Antibody Fv designs against a bacterial orotate phosphoribosyltransferase

Target, orotate phosphoribosyltransferase (residues written without a prefix): MNMGKATAGNEGELRKLLSAAIKWKPFSELFDVSLDHRGSKLIGEALLDALERGGFALDDIDAVGALTAAAVPMVTAVMQEAGARGHELDGFVMDFVYPSIKGSSIAGKRVVLLDSWLSEKSYVQTSSLVTLRNGNELSLDFSVVEHEGAQVIAIASLVGGVGDDAGACTINVLNPVSDEERDLPFVSAFDETSLRDGDSTAK

Starting Fv (H: for heavy and L: for light, each chain numbered sequentially): VH: QVQLQQSGPELVKPGVSVKISCKASGYTFTYHRMYWVKQRPGQGLEWIGWIAPVFGVTKYNEKFKGKATLTADTSSSTASMQLSSLTSEDSAVYFCARLESLAMVYWGQGTSVTVSS VL: DIVLTQSPASLAVSLGQRATISCRASESVTVDGIERMNWYQQKPGQPPKLLIYRATSLRSGIPARFSGSGSRTDFTLTINPVEADDVATYYCQQNLPSTSTFGSGTKLEIK

Backbone model:
């Protein structure tokens, strides 16, 4: 029942999985958490709780979209948890090779875009979407969403570290196609530095 | 159609504070940072800071921390800068500016602040 | 803080000749292959006007006699040929994600 460490619940279990998954890595897609039976059931709750803490209740969100293949299991986890809370939430996947969305129509919808890991300290490119962090900037062609008639209301990640010394809760998004910039709210379920520091108490 | 309309000139005494406004139109105010730039008479341009209106997040040039305070009112699409404890060094034209393509493309007309005894 | 060293501070050029203005950054202003260096023209009583962005890209409506070059730390604005309307002060500006700074300016005059 108790594992010898006082945990507050499901977030504590997911934190342990994530701390292990990012250890000694500058970046990972986190599939070993999102496709693990222990992690997959907890991710939806963690992301929705983080969105609520960031000011985005389920009633504010019409759909969630995967920025990369790494986020597809997370989109599914969020949709299932929303359903468990009595809210119907649609999901989609972005395709940057042929600029479009995959899924049902998002026209007129307020959407949150998900990725697995977005951090100022991560400089590794892992998909067709270039994610190079230098300060709090993200390279993203958000016109793919807007062309479908949707509005991006926030960017979210399972593991985050996008902020400055003031603890900023925004991310600057640069569209590499149009050169347009946007400031968008940024929400993360777990802070990268906190995940790494929490592991340092062992001797 | 992006327009940035600044408040009018200010003539003030040393030691007081002044608030300069910048009203934005022609774009989604919460999508873009508002930059502030100082120019003393016959001098160059200095970046003061920026504000991201969506949550009021700010970044300041270290030189202006404690001098300038940036705020934004999303209901009126207005960014403001308060300058405190004014001295003659604060006499300048102050501009608000918005980026496009990572450059300051849209500028307010400037607000002249004159600090005189 | 990134320092931009702009030279010369003032420049007198005959009509029809070439003007060259240098801007050197204390550290690289390249992010994701993009040179975060811009050039502005300012005439008295007016806000600055963007000429060149991303080091080499000419802003729409700016005459082709303005051009920009350089990378990383060393950048140049070239005006060729210089015309009477070009009497102004010119500023370089870097716009990295963390900070933004301007060069000290170069005043261009006609001989």
């Amino acid at each position: 029942m108790n594992m010898g460490k006082a945990t507050a619940g499901n977030e504590g279990e997911l934190r342990k999985l994530l701390s292990a998954a990012i250890k000694w890595k500058p970046f990972s897609e986190l599939f070993d958490v999102s496709l693990d039976h222990r992690g997959s059931k907890l991710i939806g709750e963690a992301l929705l709780d983080a969105l609520e803490r960031g000011g985005f209740a389920l009633d504010d969100i019409d759909a969630v979209g995967a920025l990369t293949a790494a986020a597809v299991p997370m989109v599914t986890a969020v949709m299932q948890e929303a359903g468990a809370r009595g809210h119907e939430l649609d999901g989609f996947v972005m395709d940057f090779v042929y600029p479009s969305i995959k899924g049902s129509s998002i026209a007129g919808k307020r959407v949150v875009l998900l990725d697995s890991w977005l951090s100022e300290k991560s400089y590794v490119q892992t998909s067709s979407l270039v994610t190079l962090r230098n300060g709090n900037e993200l390279s993203l062609d958000f016109s793919v969403v807007e062309h479908e008639g949707a509005q991006v209301i926030a960017i979210a990640s399972l593991v985050g570290g996008v902020g400055d010394d003031a603890g900023a809760c925004t991310i600057n998004v640069l569209n590499p196609v149009s050169d347009e910039e946007r400031d968008l709210p940024f929400v993360s379920a777990f802070d990268e530095t906190s995940l790494r520091d929490g592991d340092s108490t062992a001797k | 159609q992006v327009q940035l309309q600044q408040s009018g000139p200010e003539l003030v005494k040393p030691g007081v504070s002044v608030k300069i406004s910048c009203k934005a139109s022609g774009y989604t105010f919460t999508y873009h940072r508002m930059y502030w730039v100082k120019q003393r008479p016959g001098q160059g341009l200095e970046w003061i800071g920026w504000i991201a209106p969506v949550f009021g997040v700010t970044k300041y040039n270290e030189k202006f921390k404690g001098k300038a305070t940036l705020t934004a009112d999303t209901s009126s699409s207005t960014a403001s800068m308060q300058l405190s404890s004014l001295t003659s060094e604060d006499s300048a034209v102050y501009f608000c500016a918005r980026l496009e393509s990572l450059a300051m493309v849209y500028w307010g007309q400037g607000t002249s602040v004159t600090v005189s005894s | 803080d990134i320092v931009l060293t702009q030279s010369p501070a003032s420049l007198a050029v005959s009509l029809g000749q070439r003007a060259t203005i240098s801007c050197r950054a204390s550290e690289s202003v390249t992010v994701d292959g993009i040179e975060r260096m811009n050039w502005y023209q300012q005439k008295p009583g007016q806000p600055p006007k963007l000429l060149i962005y991303r080091a080499t890209s000419l802003r729409s409506g700016i005459p082709a006699r303005f051009s920009g070059s350089g990378s990383r730390t060393d950048f140049t604005l070239t005006i060729n040929p210089v015309e009477a309307d070009d009497v102004a002060t010119y500023y370089c500006q870097q716009n990295l994600p963390s900070t933004s700074t301007f060069g000290s300016g170069t005043k261009l005059e006609i001989k």

All structures and binding effects described here were computed, and none was measured.

1. H:F55R gave a better predicted binder than the starting Fv. In CDR-H2, H:Phe55 had rested against Cys169, Thr170 and Pro185. The arginine kept the contacts with Thr170 and Pro185 and formed a hydrogen bond to the backbone of Gly54, in a target helix, while H:Val54 came against Asp183. Arginine combines an aliphatic stem with a hydrogen-bonding tip, so it probably preserved much of the ring's packing while reaching a polar group that phenylalanine could not satisfy. This design became the parent.

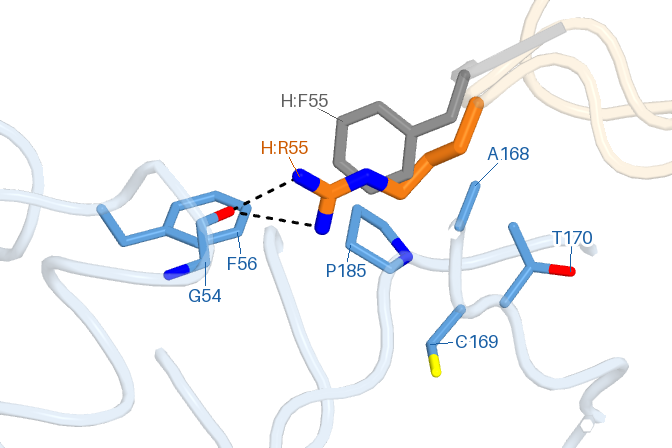
H:F55R near target Gly54, Cys169, Thr170 and Pro185, with the old side chain in gray, the new one in orange and the target residues in blue. These views use one predicted model apiece and draw its polar contacts as dashes; the discussion ignores those that don't recur across predictions.

2. The H:R33K/H:V54L/H:R55Y/H:L102A variant's engagement with the target likely faded sharply. In the parent, H:Arg33 of CDR-H1 formed a salt bridge with Asp183, H:Val54 lay against Thr170, Asp183 and Pro185, H:Arg55 bonded to Gly54, and H:Leu102 of CDR-H3 grazed Leu174 and Glu181. The variant could not be placed reliably on the target, so its new contacts were unknown. Removing both arginines was a plausible cause, but no single replacement could be blamed. The parent was retained.

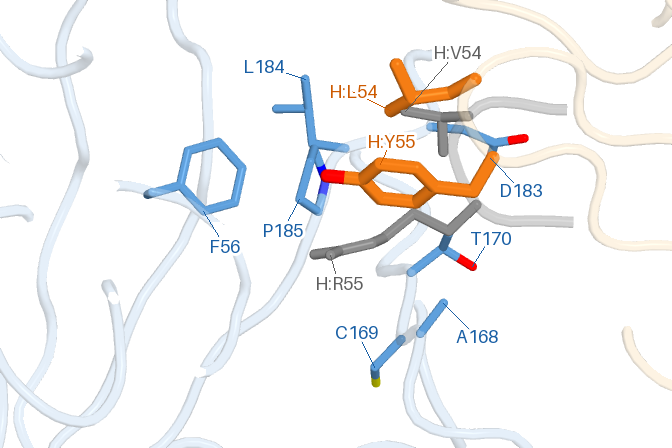
H:R55Y and H:V54L near target Cys169, Thr170, Asp183 and Pro185.

3. In silico, L:S98K left affinity for the target about the same. L:Ser98 in CDR-L3 had no persistent contact, whereas the lysine formed salt bridges with the loop residues Glu120 and Asp164. Exposed salt bridges often repay little more than the cost of shedding water and ordering a flexible side chain, which may explain why good charge matching brought no clear gain. The replacement was not kept at this stage.

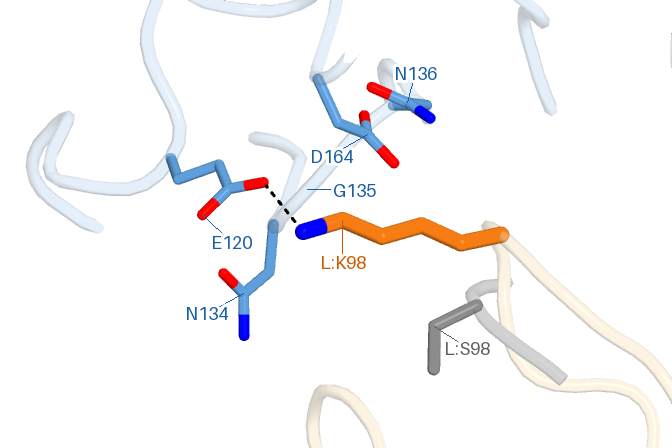
L:S98K near target Glu120, Gly135 and Asp164.

4. H:A52S/H:E100L/L:V31I/L:S98K was likely beneficial for binding, relative to the parent. In CDR-H2, H:Ala52 had only leaned on Asp183, and the serine hydrogen-bonded to it. In CDR-H3, H:Glu100 had made no lasting contact, while the leucine brushed Asp179, Glu180 and Glu181. L:Ile31 in CDR-L1 lost the valine's faint contact with Asn134, and L:Lys98 paired with Glu120 and lay against Gly135.

Elsewhere, H:His32 met Glu180 and bonded to the backbone of Glu181, and H:Ser101 formed a backbone-to-backbone hydrogen bond with Asp179. H:Arg33 gave up its backbone bond to Asp183, and H:Val54 left Thr170. The added hydroxyl and the removal of a negative charge beside an acidic strand were both plausible contributors, though neither was tested alone. All four replacements passed into the new parent.

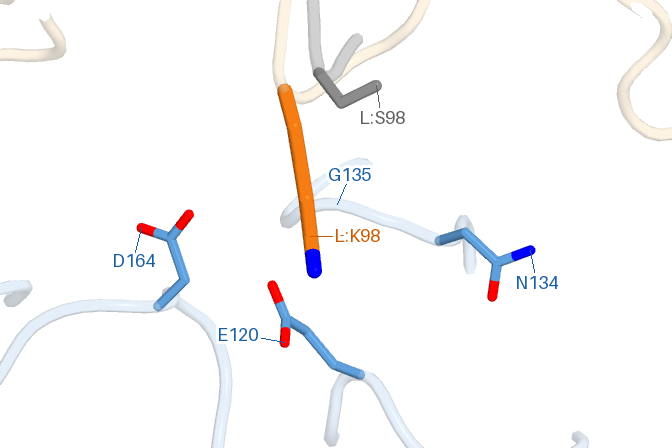
L:S98K near target Glu120, Asn134, Gly135 and Asp164.

5. H:T30L brought no predicted change from the parent. H:Thr30 in CDR-H1 had only grazed Asp183, and the leucine held no contact. Neighbouring H:Tyr31 gained a hydrogen bond to Gln151 and a contact with Leu184, without evident benefit. Position 30 appeared peripheral, and the threonine stayed.

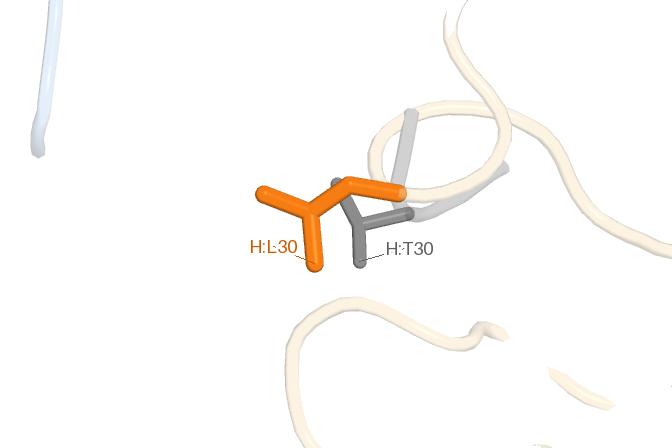
H:T30L, with no target residue close enough to be drawn.

6. H:L99Y gave a worse predicted binder. The tyrosine, in CDR-H3, pressed more fully against Glu181 than the leucine had, and H:Tyr31 gained a hydrogen bond to Arg182. However, H:His32 left Glu180, and H:Ser101 lost its packing and backbone pairing with Asp179, bonding to that residue's backbone through its side chain instead. The bulky ring may have disturbed the fit of the surrounding loops along the acidic strand. The leucine was retained.

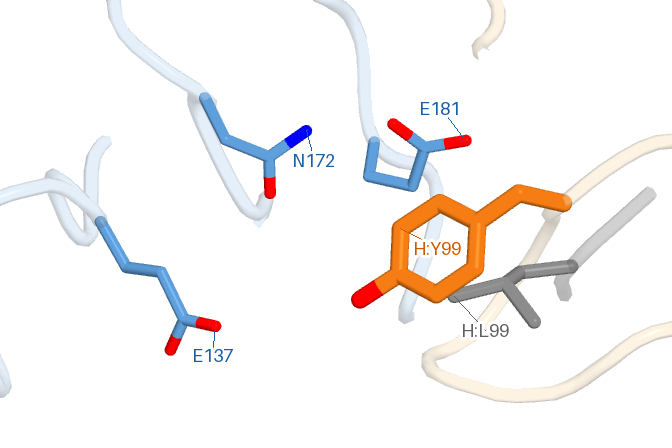
H:L99Y near target Glu137, Asn172 and Glu181.

7. The H:S52R/H:L99G/L:R36K/L:P97K variant's engagement with the target likely weakened greatly. H:Arg52 exchanged the serine's hydrogen bond for a salt bridge with Asp183 and also bonded to Thr170. H:Gly99 remained marginally in contact with Glu181, and L:Lys36 in CDR-L1 kept the arginine's salt bridge with Glu137. In CDR-L3, L:Pro97 had fitted against Asn134, Gly135 and Glu137, but the lysine only skimmed Asn134. H:His32 lost its hold on Glu180 and Glu181, and H:Arg33 regained its backbone bond to Asp183 but no longer packed there. Crowding at Asp183 or looser CDR loops could have outweighed the new bonds, though the effects could not be separated. The design was set aside.

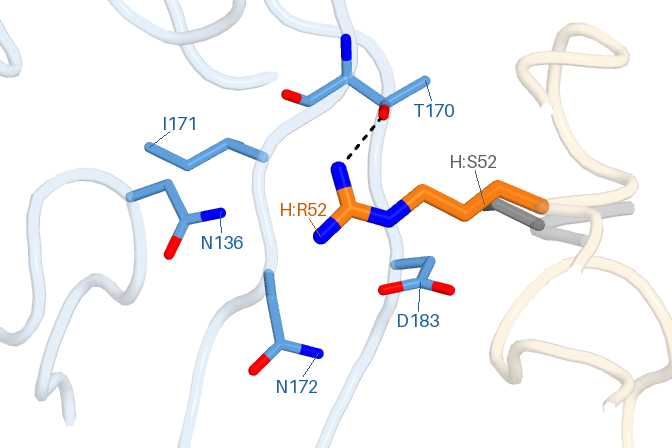
H:S52R near target Thr170, Asn172 and Asp183.

8. In silico, L:T30E had little effect on affinity. Neither threonine nor glutamate at this CDR-L1 position made steady contact with the target, which probably explained the tolerance. In the other chain, H:Ser101 stopped packing against Asp179 and H:Leu102 lost its contacts with Glu181, without an apparent penalty. The parent was unchanged.

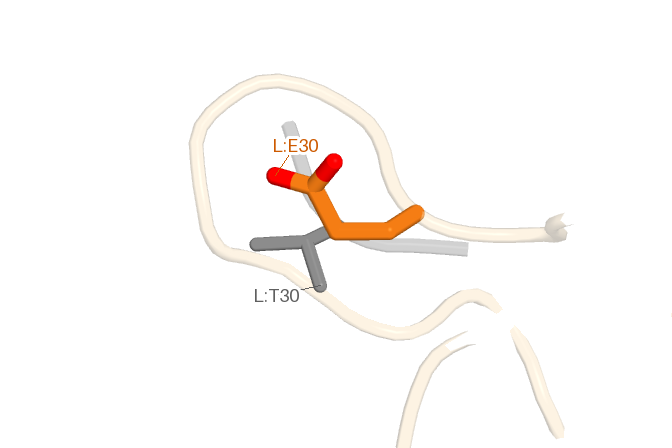
L:T30E, with no target residue near enough to be shown.

9. H:Y31G was likely detrimental to binding, relative to the parent. H:Tyr31 in CDR-H1 had laid its ring against Arg182 while pairing its backbone with that of Asp183. Glycine preserved the backbone bond but lost the contact with Arg182, and H:His32 slipped off Glu180. This suggested that the side chain mattered in its own right, by covering the arginine or by steadying a loop that glycine would make more flexible. The tyrosine was kept.

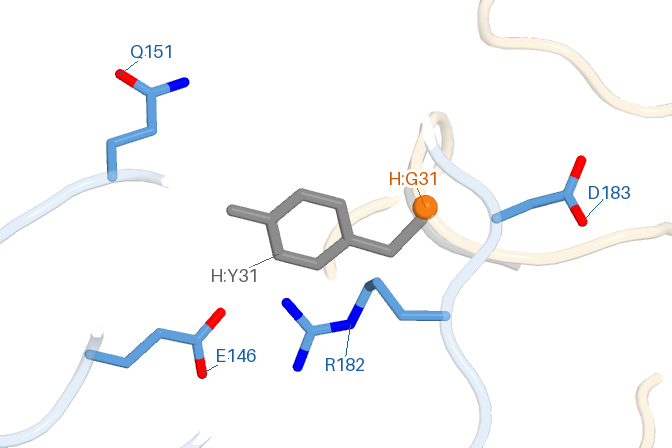
H:Y31G near target Gln151, Arg182 and Asp183.

10. H:T58W was computed to be level with the parent. Neither the threonine nor the much larger tryptophan at this CDR-H2 position engaged the target. The added hydrophobic surface apparently had nothing to bury itself against, and it was not carried forward.

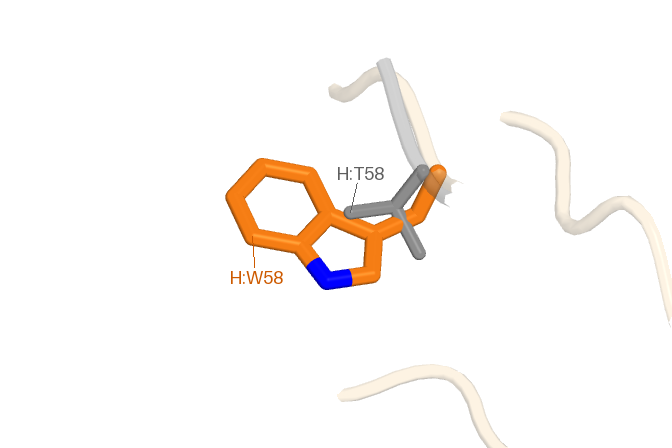
H:T58W, with no target residue within drawing range.

11. H:S52I/H:K59R/H:L100I/H:A103L gave a far worse predicted binder. H:Ile52 sat against Thr170 and Asp183 but could not supply the serine's hydrogen bond. H:Lys59 in CDR-H2 had formed a salt bridge with Asp164, which the arginine did not reproduce despite its like charge. In CDR-H3, H:Ile100 no longer reached Glu180, and H:Leu103 lost the alanine's light contact with Glu181. H:Ser101 also lost its backbone pairing with Asp179, although H:Arg33 recovered its backbone bond to Asp183. A branched hydrocarbon beside the Asp183 carboxylate may have been costly, but its share of the loss was unknown. The parent was retained.

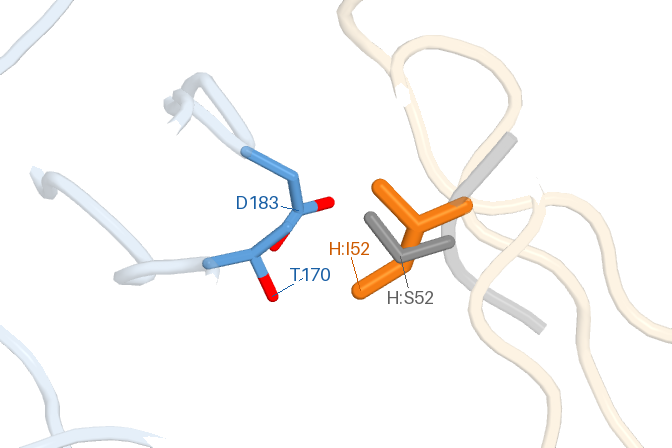
H:S52I near target Thr170 and Asp183.

12. The H:L102R variant's engagement with the target likely remained steady. H:Leu102 had packed against Leu174 and Glu181, with a backbone hydrogen bond to the latter. The arginine kept that bond, formed salt bridges with Glu137 and Glu181 and bonded to Asn172, but lost Leu174. The polar gains may have been offset by desolvation and the forfeited hydrophobic contact. The leucine stayed.

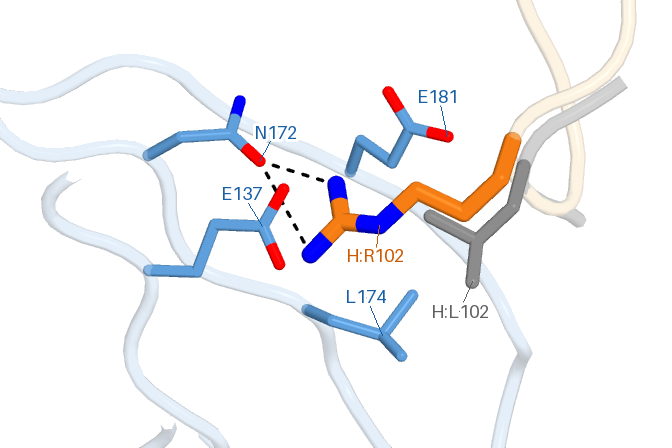
H:L102R near target Glu137, Asn172, Leu174 and Glu181.

13. In silico, H:R55F lowered affinity substantially. The restored phenylalanine lay against Phe56, Ala168 and Pro185, giving up the arginine's bond to Gly54 and its contacts with Cys169 and Thr170. H:His32 also lost Glu180 and Glu181, and H:Val54 left Asp183. Arginine had now been favored over phenylalanine in two backgrounds, which suggested that its polar anchor helped seat the neighbouring loops. H:Arg55 was kept.

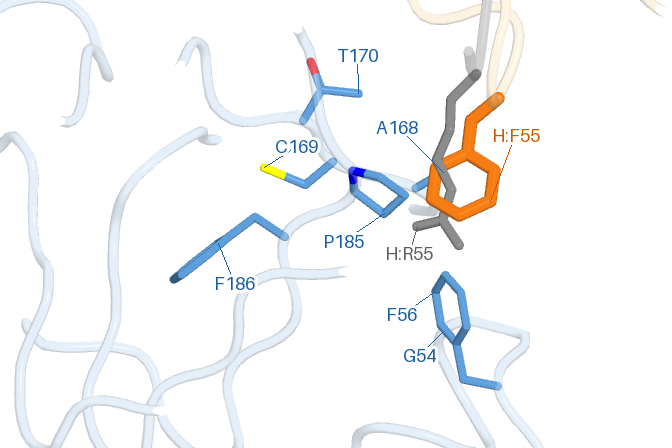
H:R55F near target Gly54, Phe56, Ala168, Thr170 and Pro185.

14. H:R33N was likely very detrimental to binding, relative to the parent. H:Arg33 had packed against Asn172 and Asp183 and formed a salt bridge with the aspartate. The shorter, neutral asparagine made only a backbone hydrogen bond to Asp183, and H:His32 and H:Val54 lost the same contacts as in design 13. This site seemed to need the arginine's reach and charge. Whether lysine could serve remained open, since design 2 had included other replacements. The arginine was retained.

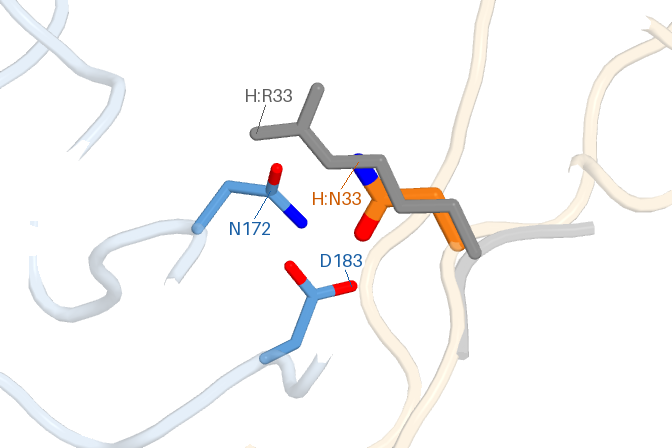
H:R33N near target Asn172 and Asp183.

15. H:L100K showed no predicted change from the parent. The leucine had brushed Asp179, Glu180 and Glu181, whereas the lysine only grazed Glu181 and formed no salt bridge. H:His32 lost its contact with Glu180, so that contact alone was probably not decisive. Position 100 appeared to accept either a hydrophobic or a basic side chain, and the parent stood.

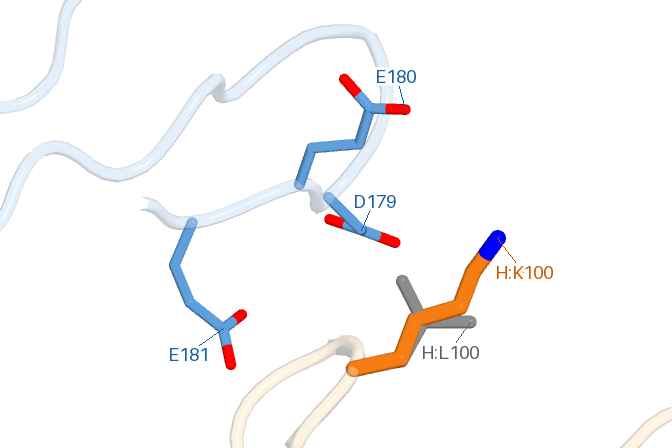
H:L100K near target Asp179, Glu180 and Glu181.

The best design overall was design 4, carrying H:A52S/H:F55R/H:E100L/L:V31I/L:S98K. It was predicted to bind far better than the starting Fv, with a confidently modelled interface.

Final Fv: VH: QVQLQQSGPELVKPGVSVKISCKASGYTFTYHRMYWVKQRPGQGLEWIGWISPVRGVTKYNEKFKGKATLTADTSSSTASMQLSSLTSEDSAVYFCARLLSLAMVYWGQGTSVTVSS VL: DIVLTQSPASLAVSLGQRATISCRASESVTIDGIERMNWYQQKPGQPPKLLIYRATSLRSGIPARFSGSGSRTDFTLTINPVEADDVATYYCQQNLPKTSTFGSGTKLEIK

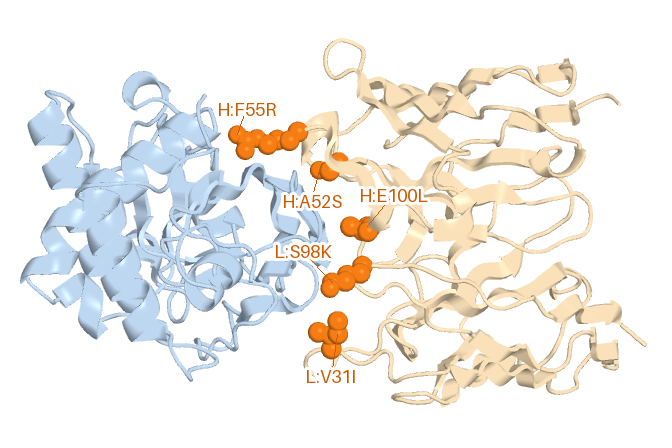
The whole final complex, with the target in pale blue, the binder in pale orange and the side chains that differ from the start as orange spheres.

The predictions favored a binder that followed the target's largely acidic strand from Asp179 to Asp183 and anchored beside it. Single replacements best supported H:Arg33 for its salt bridge with Asp183, H:Arg55 for its reach past Pro185 to the Gly54 backbone, and an aromatic H:Tyr31 against Arg182. Leucine was preferred to tyrosine at H:99. A small hydrogen-bonding residue at H:52 and a non-acidic one at H:100 were favored only as part of a group. H:His32, H:Ser101 and H:Leu102 lined the strand, L:Pro97 fitted against Asn134, Gly135 and Glu137, and H:Lys59, L:Arg36 and L:Arg54 met outlying carboxylates, although their individual worth was not established.

The predictions argued against removing either anchoring arginine, stripping the side chain from H:31 or putting a large ring at H:99, and more tentatively against bulk at H:52. Extra salt bridges from L:98 or H:102 brought no computed gain on their own, nor did the replacements at the peripheral positions H:30, H:58 and L:30.